# Shaping a nanobody against a DUF4347 protein

Our target is a DUF4347 domain-containing protein from Microbacteriaceae: MSIKPVMRELRQAVLDGMRHTDLKLSQLTTNLDNHLDSIVRAVRDVDTFDADSVSDATARGWLGDIIARRGRRTDAGWHFLPKRDRDAAAHVPEYPGEYVLDLHGSPQQVQGGDGTMMDASTFADVVRRRTDWDGQTPIRLFSCDTGADPNGFAQQLSNDLGVDVTAPTTPVWSQPNGAPFVTDLDPVTGAPVWPPSGTWVHFSPQNGGRP

Our starting binder is this nanobody: QVQLQESGGGLVAAGGSLRLSCAASGNILIGYVVGWYRQAPGKERELVASINFLDNTDYADSVKGRFTISRDNAKNTVYLAMASLKPEDTAVYYCAAERLTPYSFGYLTADNIDYWGQGTQVTVSS

Structure prediction before any mutation:
């Protein structure tokens, strides 16, 4: 059975939904969770018929943003990295007994794969709704600086999710066939400070921060 | 600024060995991934091997077990020892360096290369 007519109908429904309110986009996002891989493959496979209105560049950009915001499963947990960082995401090590969340970070916020900045409460909702995290497994943040402020992102995330969170006080540096390391960036050279100056910090929920 | 100069290329019989050198004019001792790309006639450049300042290495599947990348901090030089050479290893070999950044892992990818050498020809005769 040809998928081109089905994909054309789906693309048109998406475009019609986008002409309404942001509410229609939100509803479509929920439906896409069930069909994401199939839709991405089908969109790539209809290149000979992309000249119709369903192949509108705005609609393609919109689908790309949804997919990037969704993130992707890894062997260690989940990543929310843009396309250019996907090879690095594939090499994030497993940590027994921990669920690894891999994304760009700062002391107070994290950045999704689409560039959206999120505080801890917003990211907690993303973790609950958009990943396969079980609600119980402690989290390791592969996310630069998210443990640098003792009352910052990692502590707030621990409170919001109700689990222990381990996070770095400095940037996290990865390498293909070796352990990651945590250290400051030399402000003059841009190189990692050596020997390492960072640590992984363990945060626990405060005052009934259980889910 | 970093400048990379390759040497050690040449003509060699199949089954033979060569050692390529990449001398850097600037300090690559900390915070860089350095390695080798090659480009055969009519083909795209492909990553051959990489090494970072902690001596963590990576290799293309086609060269694993035959090629060894290493570095000498005192000489600011990266080496590619090539053994059991085959005619399909014939290419121009380019030294490349990428600065390691904390926001993207430094995996010597073509789009992220900060410095390229001029290249050195390796020809493996059958």
């Amino acid at each position: 059975m040809s998928i081109k007519p089905v994909m054309r109908e789906l693309r048109q429904a998406v475009l019609d939904g986008m002409r309404h309110t942001d509410l229609k986009l939100s509803q479509l996002t929920t439906n896409l969770d069930n069909h994401l891989d199939s839709i991405v493959r089908a969109v790539r496979d209809v290149d000979t018929f992309d000249a119709d209105s369903v192949s509108d560049a705005t609609a393609r950009g919109w689908l790309g943003d949804i997919i990037a915001r969704r993130g992707r499963r890894t062997d260690a947990g989940w990543h929310f990295l843009p396309k250019r960082d996907r090879d690095a995401a594939a090499h994030v090590p497993e940590y027994p007994g921990e669920y690894v969340l891999d994304l760009h970070g700062s002391p107070q916020q994290v950045q999704g794969g689409d560039g959206t900045m999120m505080d801890a409460s917003t990211f907690a909702d993303v973790v609950r709704r958009r990943t396969d995290w079980d609600g119980q497994t402690p989290i390791r943040l592969f996310s630069c600086d998210t443990g640098a402020d003792p009352n910052g992102f990692a502590q707030q995330l621990s409170n919001d999710l109700g689990v222990d969170v381990t996070a770095p006080t400095t940037p996290v540096w990865s390498q293909p066939n070796g352990a990651p390391f945590v250290t400051d960036l030399d402000p003059v050279t841009g190189a990692p400070v050596w020997p390492p100056s960072g640590t992984w910090v363990h945060f626990s929920p405060q005052n009934g921060g259980r889910p | 600024q970093v400048q990379l100069q390759e040497s050690g290329g040449g003509l060699v019989a199949a089954g033979g060995s060569l050692r390529l050198s990449c001398a850097a004019s600037g300090n690559i001792l900390i915070g860089y991934v350095v390695g080798w790309y090659r480009q055969a006639p009519g083909k795209e450049r492909e990553l051959v091997a990489s090494i970072n300042f902690l001596d963590n290495t990576d290799y293309a599947d086609s060269v694993k077990g035959r090629f060894t990348i290493s570095r000498d901090n005192a000489k600011n030089t990266v080496y590619l020892a090539m053994a059991s050479l085959k005619p399909e290893d014939t290419a121009v070999y380019y030294c490349a360096a990428e600065r390691l950044t904390p926001y993207s892992f430094g995996y010597l990818t073509a789009d992220n290369i900060d410095y390229w050498g001029q290249g050195t020809q390796v020809t493996v005769s059958s």

Let's look at the site, numbering each chain sequentially rather than by an antibody scheme. At its centre is the target stretch from P171 to N177. The binder's CDR2 loop hydrogen-bonds to target Q175 and N177 and covers a hydrophobic patch formed by F181, P192 and W194. CDR3 gathers around target W173 and reaches toward H104 and a helix carrying A88 and H91.

The structures and binding changes for every variant are computed, not measured. Each variant is built from, and compared with, the best design so far, which we call the parent sequence.

## 1. T101E and G106L

Following T101E and G106L, both in CDR3, the complex shows essentially unchanged predicted binding. Glutamate 101 only grazes target W173, as threonine does, while leucine 106 finds target A88. The binder also shifts, gaining contact between its L100 and target F181 but losing some CDR2 contacts. These gains and losses may cancel, and we keep neither replacement.

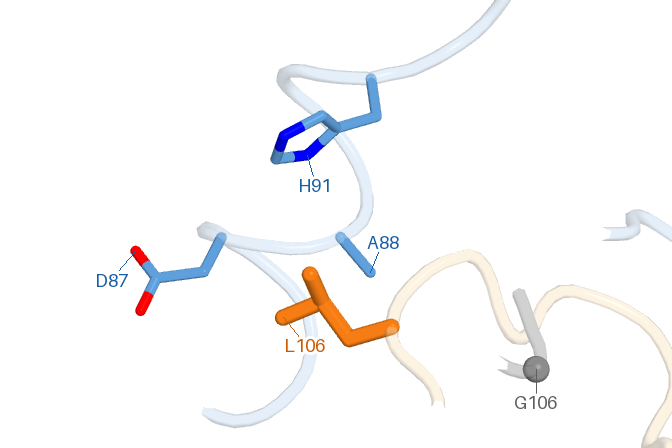
G106L near target D87, A88 and H91, with the old binder laid onto the new pose, the old residue gray, the new orange and the target blue. Here and below, any dashes link polar atoms that lie close in one sampled model; the description keeps to bonds found in a majority of the models.

## 2. S104F

What S104F does to predicted binding is leave it about as is. This CDR3 serine has no lasting contact with the target, and phenylalanine merely brushes target S174. Other contacts come and go, but the ring apparently finds little surface to bury itself against. Serine stays.

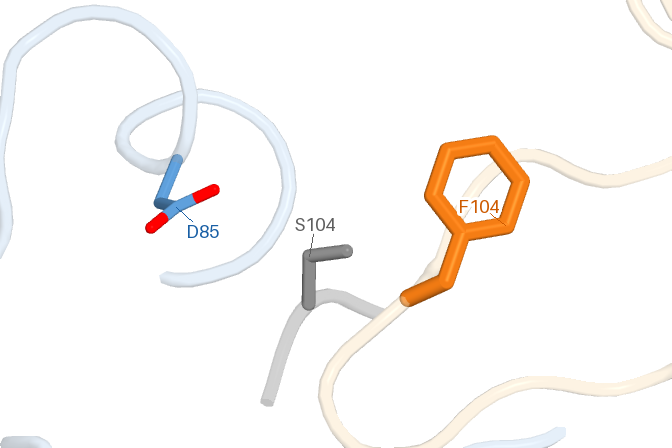
S104F near target D85.

## 3. I30V and N56Y

The variant with I30V in CDR1 and N56Y in CDR2 is expected to bind more weakly than the parent sequence. Binder I30 starts out skimming the target, whereas N56 lies against target Q175 and N177 and hydrogen-bonds to the N177 backbone. A bulky tyrosine might disturb that fit, but the variant cannot be placed reliably, and we cannot separate the two replacements.

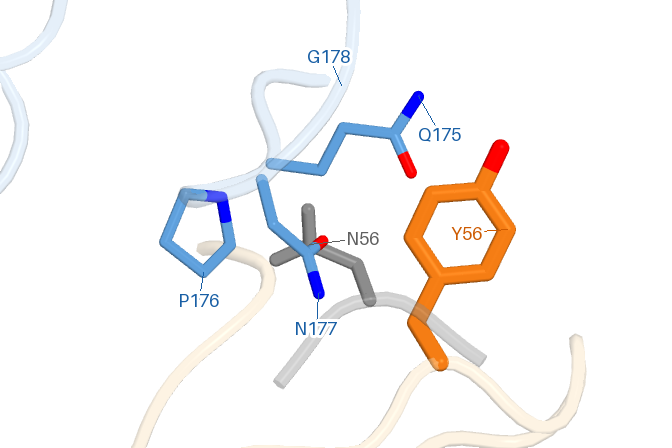
N56Y beside target Q175, P176, N177 and G178.

## 4. T109G

The T109G variant brings no real gain or loss in modelled binding. This CDR3 threonine only just reaches target D87, and glycine gives up even that. The side chain seems to contribute little, and the parent sequence stands.

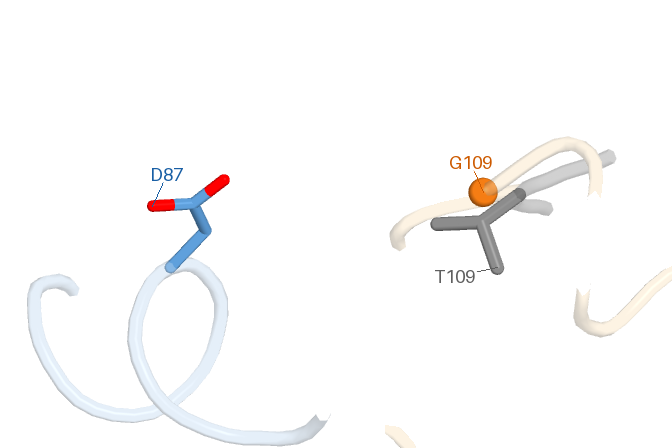
T109G near target D87.

## 5. P102W and F105H

Following P102W and F105H in CDR3, the complex shows severely impaired predicted binding. In the parent sequence, the proline nestles against target P171, W173 and L185, and the phenylalanine meets A88, W173 and S174. Tryptophan may be too large, or histidine too polar, but without a dependable structure for this pair we can single out neither.

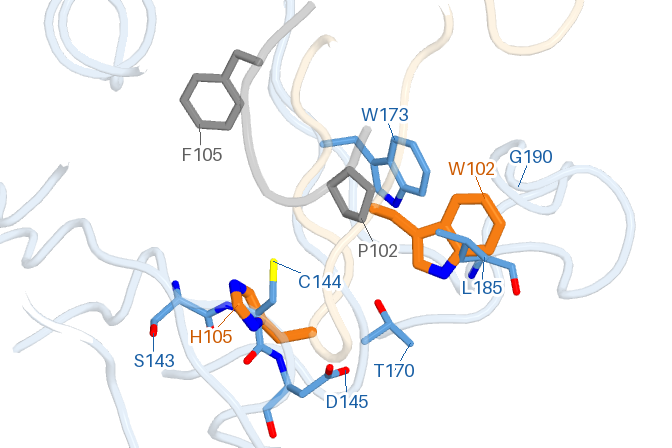
P102W and F105H laid onto the earlier design's pose, with target residues including C144, W173 and L185.

## 6. F105A

What F105A does to predicted binding is strengthen it greatly. In place of the ring's contacts with target A88, W173 and S174, alanine tucks against W173 and F181, and its backbone hydrogen-bonds to the backbone of S174. Meanwhile binder Y103 gains contact with target A88 and a hydrogen bond to target D102.

Why should less side chain help? Backbones must come close to pair, and the ring probably stands in the way. We carry A105 forward in a new parent sequence.

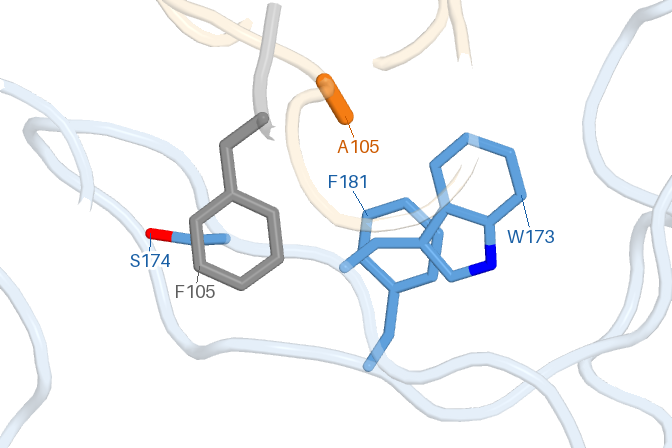
F105A with target W173, S174 and F181, the old binder laid onto the new pose.

## 7. Y103E

The Y103E variant is predicted to bind more weakly than the parent sequence. This CDR3 tyrosine now sits among target L81, A88, D102, H104 and F142, its backbone paired with V172 and S174. Glutamate hydrogen-bonds to target H104 and the C144 backbone, but loses most of that packing and the bonds to D102 and S174. A negative charge is probably also unwelcome near the target's aspartate.

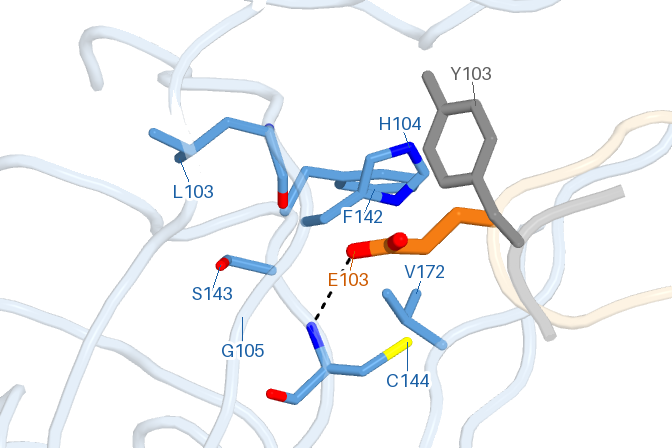
Y103E among target residues including H104, F142, C144 and V172.

## 8. S104F with A105 in place

The S104F variant is a keeper this time, predicted to bind the target better. Where serine skims target W173 and S174, phenylalanine rests against D85, A88 and H104. Its neighbour, binder Y103, trades contact with target H104 for S174.

Remember that this replacement makes no real difference in variant 2. The two backgrounds differ only by F105A, which presumably reseats the loop so the ring has somewhere to land. F104 joins the parent sequence.

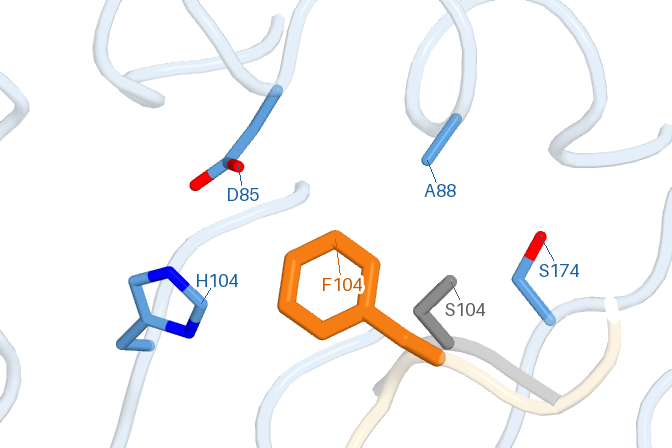
S104F with target D85, A88, H104 and S174.

## 9. Y107F

Following Y107F in CDR3, the complex shows impaired binding in the prediction. The ring still lies against target A88, H91 and S174 through P176, but the hydrogen bonds to S174 and the Q175 backbone disappear. Binder D58 also loses its bond to target N177. Since we remove only a hydroxyl, that group appears to help hold this region together.

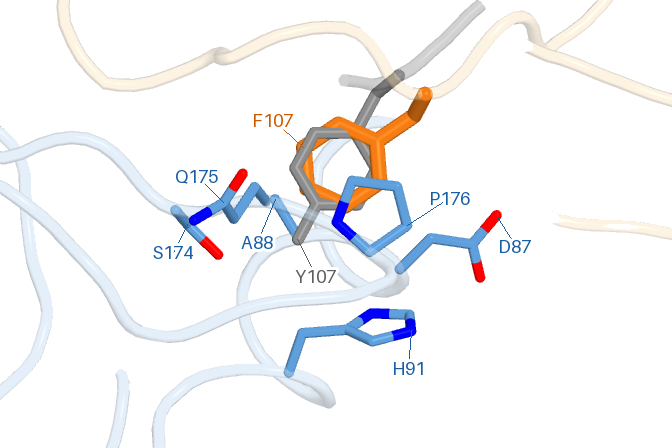
Y107F with target D87, A88, H91, S174, Q175 and P176.

## 10. G31H and F53I

What G31H in CDR1 and F53I in CDR2 do to predicted binding is weaken it sharply. Binder G31 normally brushes target G190 and A191, while F53 covers target F181, P192 and W194. Histidine could crowd the first spot, and isoleucine could fill the second poorly. The variant's placement is uncertain, so both remain guesses.

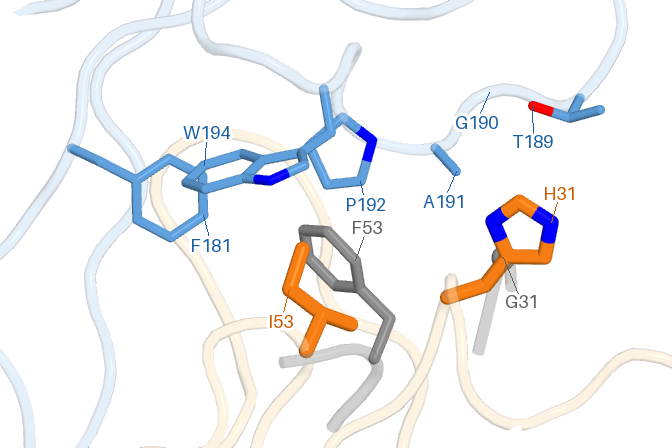
G31H and F53I near target F181, T189 through P192, and W194.

## 11. G106H

We expect the G106H variant to bind far more weakly than the parent sequence. This CDR3 glycine hardly touches target S174 and P176, whereas histidine hydrogen-bonds to D87. Although CDR3 gains other contacts too, binder N56 and D58 lose some of their hold on target Q175 through N177. Perhaps a side chain here strains the loop's present shape.

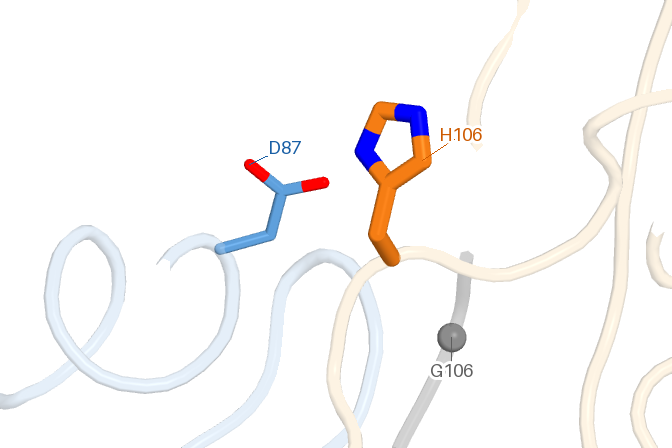
G106H beside target D87, the old binder laid onto the new pose.

## 12. D58G

The D58G variant is one to drop, with weaker predicted binding. This CDR2 aspartate leans on target P176 and hydrogen-bonds to N177. Glycine does neither, and it may also loosen the binder's backbone. This variant alone cannot tell us which effect matters.

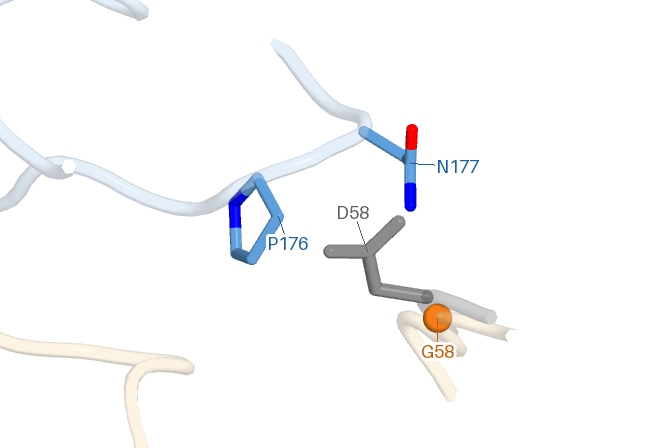
D58G beside target P176 and N177.

## 13. I30M

Following I30M in CDR1, the complex shows much the same modelled binding. Isoleucine grazes target A191, methionine grazes A191 and P192, and binder P102 slips off target W173. Position 30 seems too peripheral for this hydrophobic exchange to matter, and isoleucine stays.

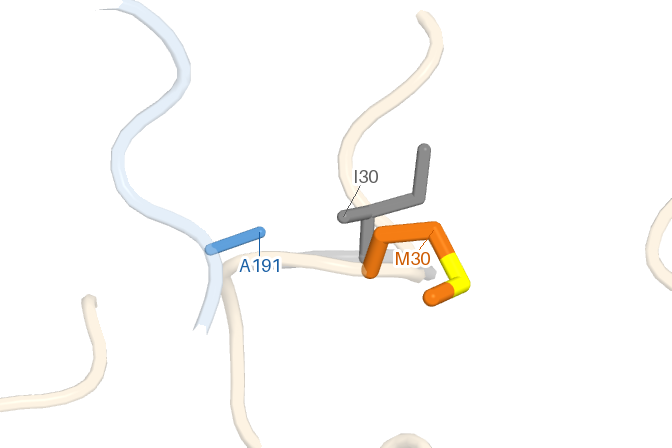
I30M near target A191.

## 14. T101S and Y103R

What T101S and Y103R in CDR3 do to predicted binding is leave it roughly where it is. Serine, like threonine, has only glancing contact with target W173. Arginine gives up much of the tyrosine's packing, but keeps target F142 and the backbone bonds to V172 and S174, and forms a salt bridge with target D102. That attraction plausibly offsets the lost packing, which would fit glutamate's poorer showing here. Neither replacement goes forward.

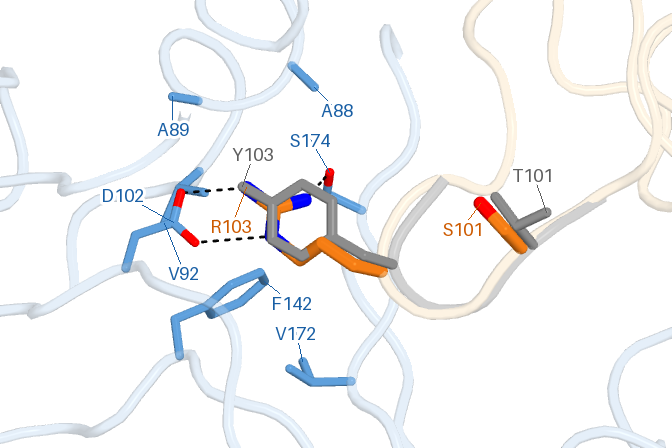
Y103R and T101S with target residues including D102, F142, V172 and S174.

## 15. D58T

The D58T variant is expected to bind on par with the parent sequence. Threonine loses the hydrogen bond to target N177 but still rests on P176, and binder N56 gains a bond to target Q175. Set beside the glycine result, this suggests that covering the proline matters more than the charge or the N177 bond. We stay with aspartate.

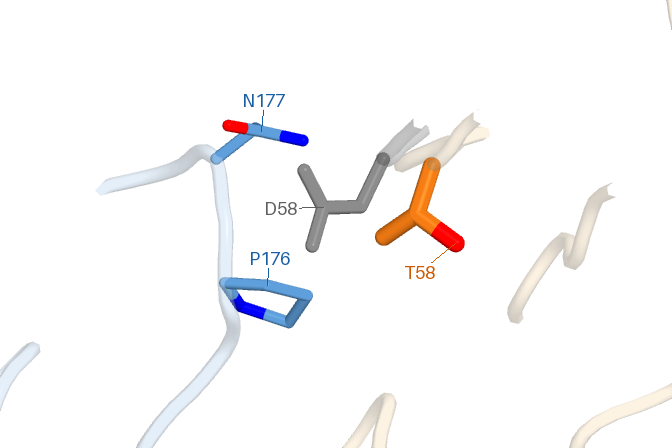
D58T beside target P176 and N177.

## 16. Y107K

The Y107K variant gets dropped, as it is predicted to bind the target far worse. Tyrosine bridges the target's helix and its S174 to P176 stretch, while lysine scarcely reaches target D87. Both the ring's packing and its hydrogen bonds are gone, which probably explains why this costs more than phenylalanine does.

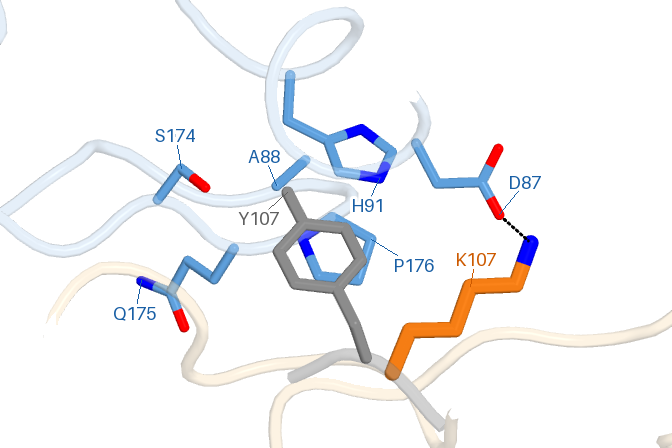
Y107K with target D87, A88, H91, S174, Q175 and P176.

## 17. G106L

Following G106L, the complex shows greatly impaired predicted binding. Glycine's light contact with target S174 and P176 goes, and leucine finds no steady partner, which hardly explains so large a loss. Recall that leucine is tolerated in variant 1, alongside T101E and in a shifted pose. The loop carrying F104 and A105 may need a backbone shape that glycine adopts more easily.

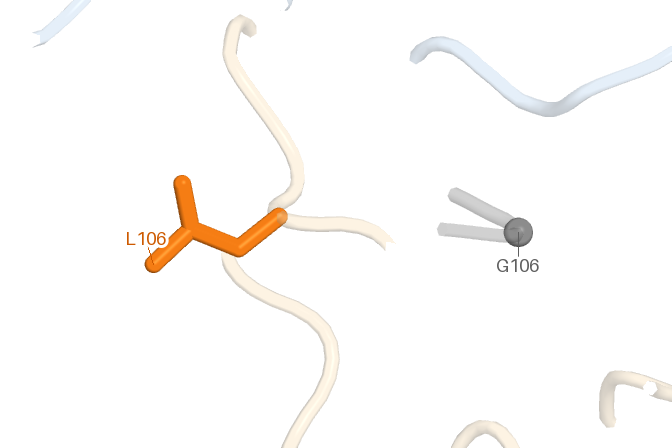
G106L, the old binder laid onto the new pose, with no target residue close enough to draw.

## 18. L100Y and T101S

What L100Y and T101S in CDR3 do to predicted binding is strengthen it. Leucine 100 contacts target P192, while tyrosine spans both P192 and W173. Position 101 still just brushes W173. Binder Y103 regains target H104, and binder P102 loses target W173. The broader aromatic surface is a plausible cause, but neither replacement is tested alone, so we credit and keep the pair.

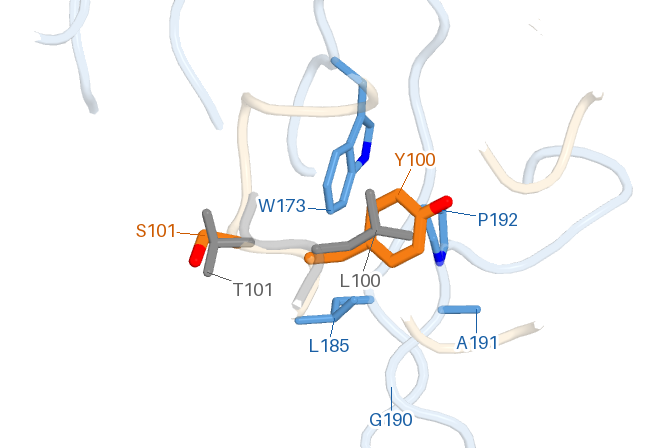
L100Y and T101S with target W173, L185, G190, A191 and P192.

## What this target wants

Our best design carries L100Y, T101S, S104F and F105A. Its interface is modelled with confidence, and it is predicted to bind far better than the starting nanobody.

Here is its sequence: QVQLQESGGGLVAAGGSLRLSCAASGNILIGYVVGWYRQAPGKERELVASINFLDNTDYADSVKGRFTISRDNAKNTVYLAMASLKPEDTAVYYCAAERYSPYFAGYLTADNIDYWGQGTQVTVSS

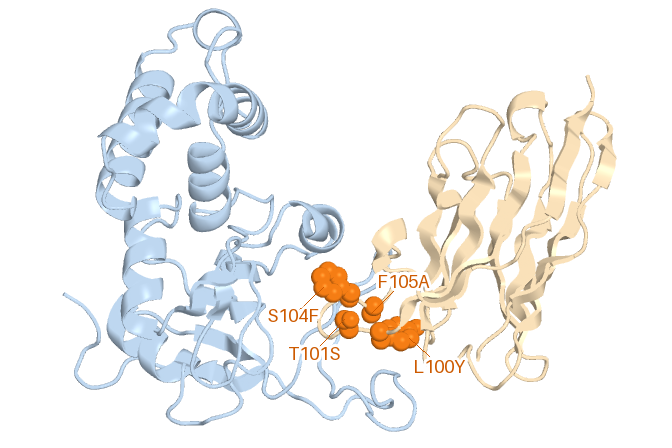
The whole final complex, target pale blue and binder pale orange, with side chains that differ from the start as orange spheres.

The predictions favor a CDR3 that pairs its backbone with target V172 and S174. A small alanine at binder position 105 suits that close approach, and with it in place, F104 can cover target D85, A88 and H104. Binder Y107 appears to need both ring and hydroxyl. Position 103 suits a partner for target D102, either tyrosine or, as tested alongside T101S, arginine. Binder Y100, introduced with S101, spans target W173 and P192, while binder P102 sits on target P171 and L185.

In CDR2, the favored design keeps hydrophobic F53 and L54 on target F181 and W194, polar N52 and N56 along target Q175 and N177, and a side chain at 58 that reaches target P176.

The predictions warn against glutamate at binder position 103, a large ring at 105, glycine at 58 and giving up the tyrosine at 107. The pairs I30V with N56Y, P102W with F105H, and G31H with F53I also fare poorly. And once F104 and A105 are in place, the predictions favor leaving binder G106 alone, however little of the target it touches.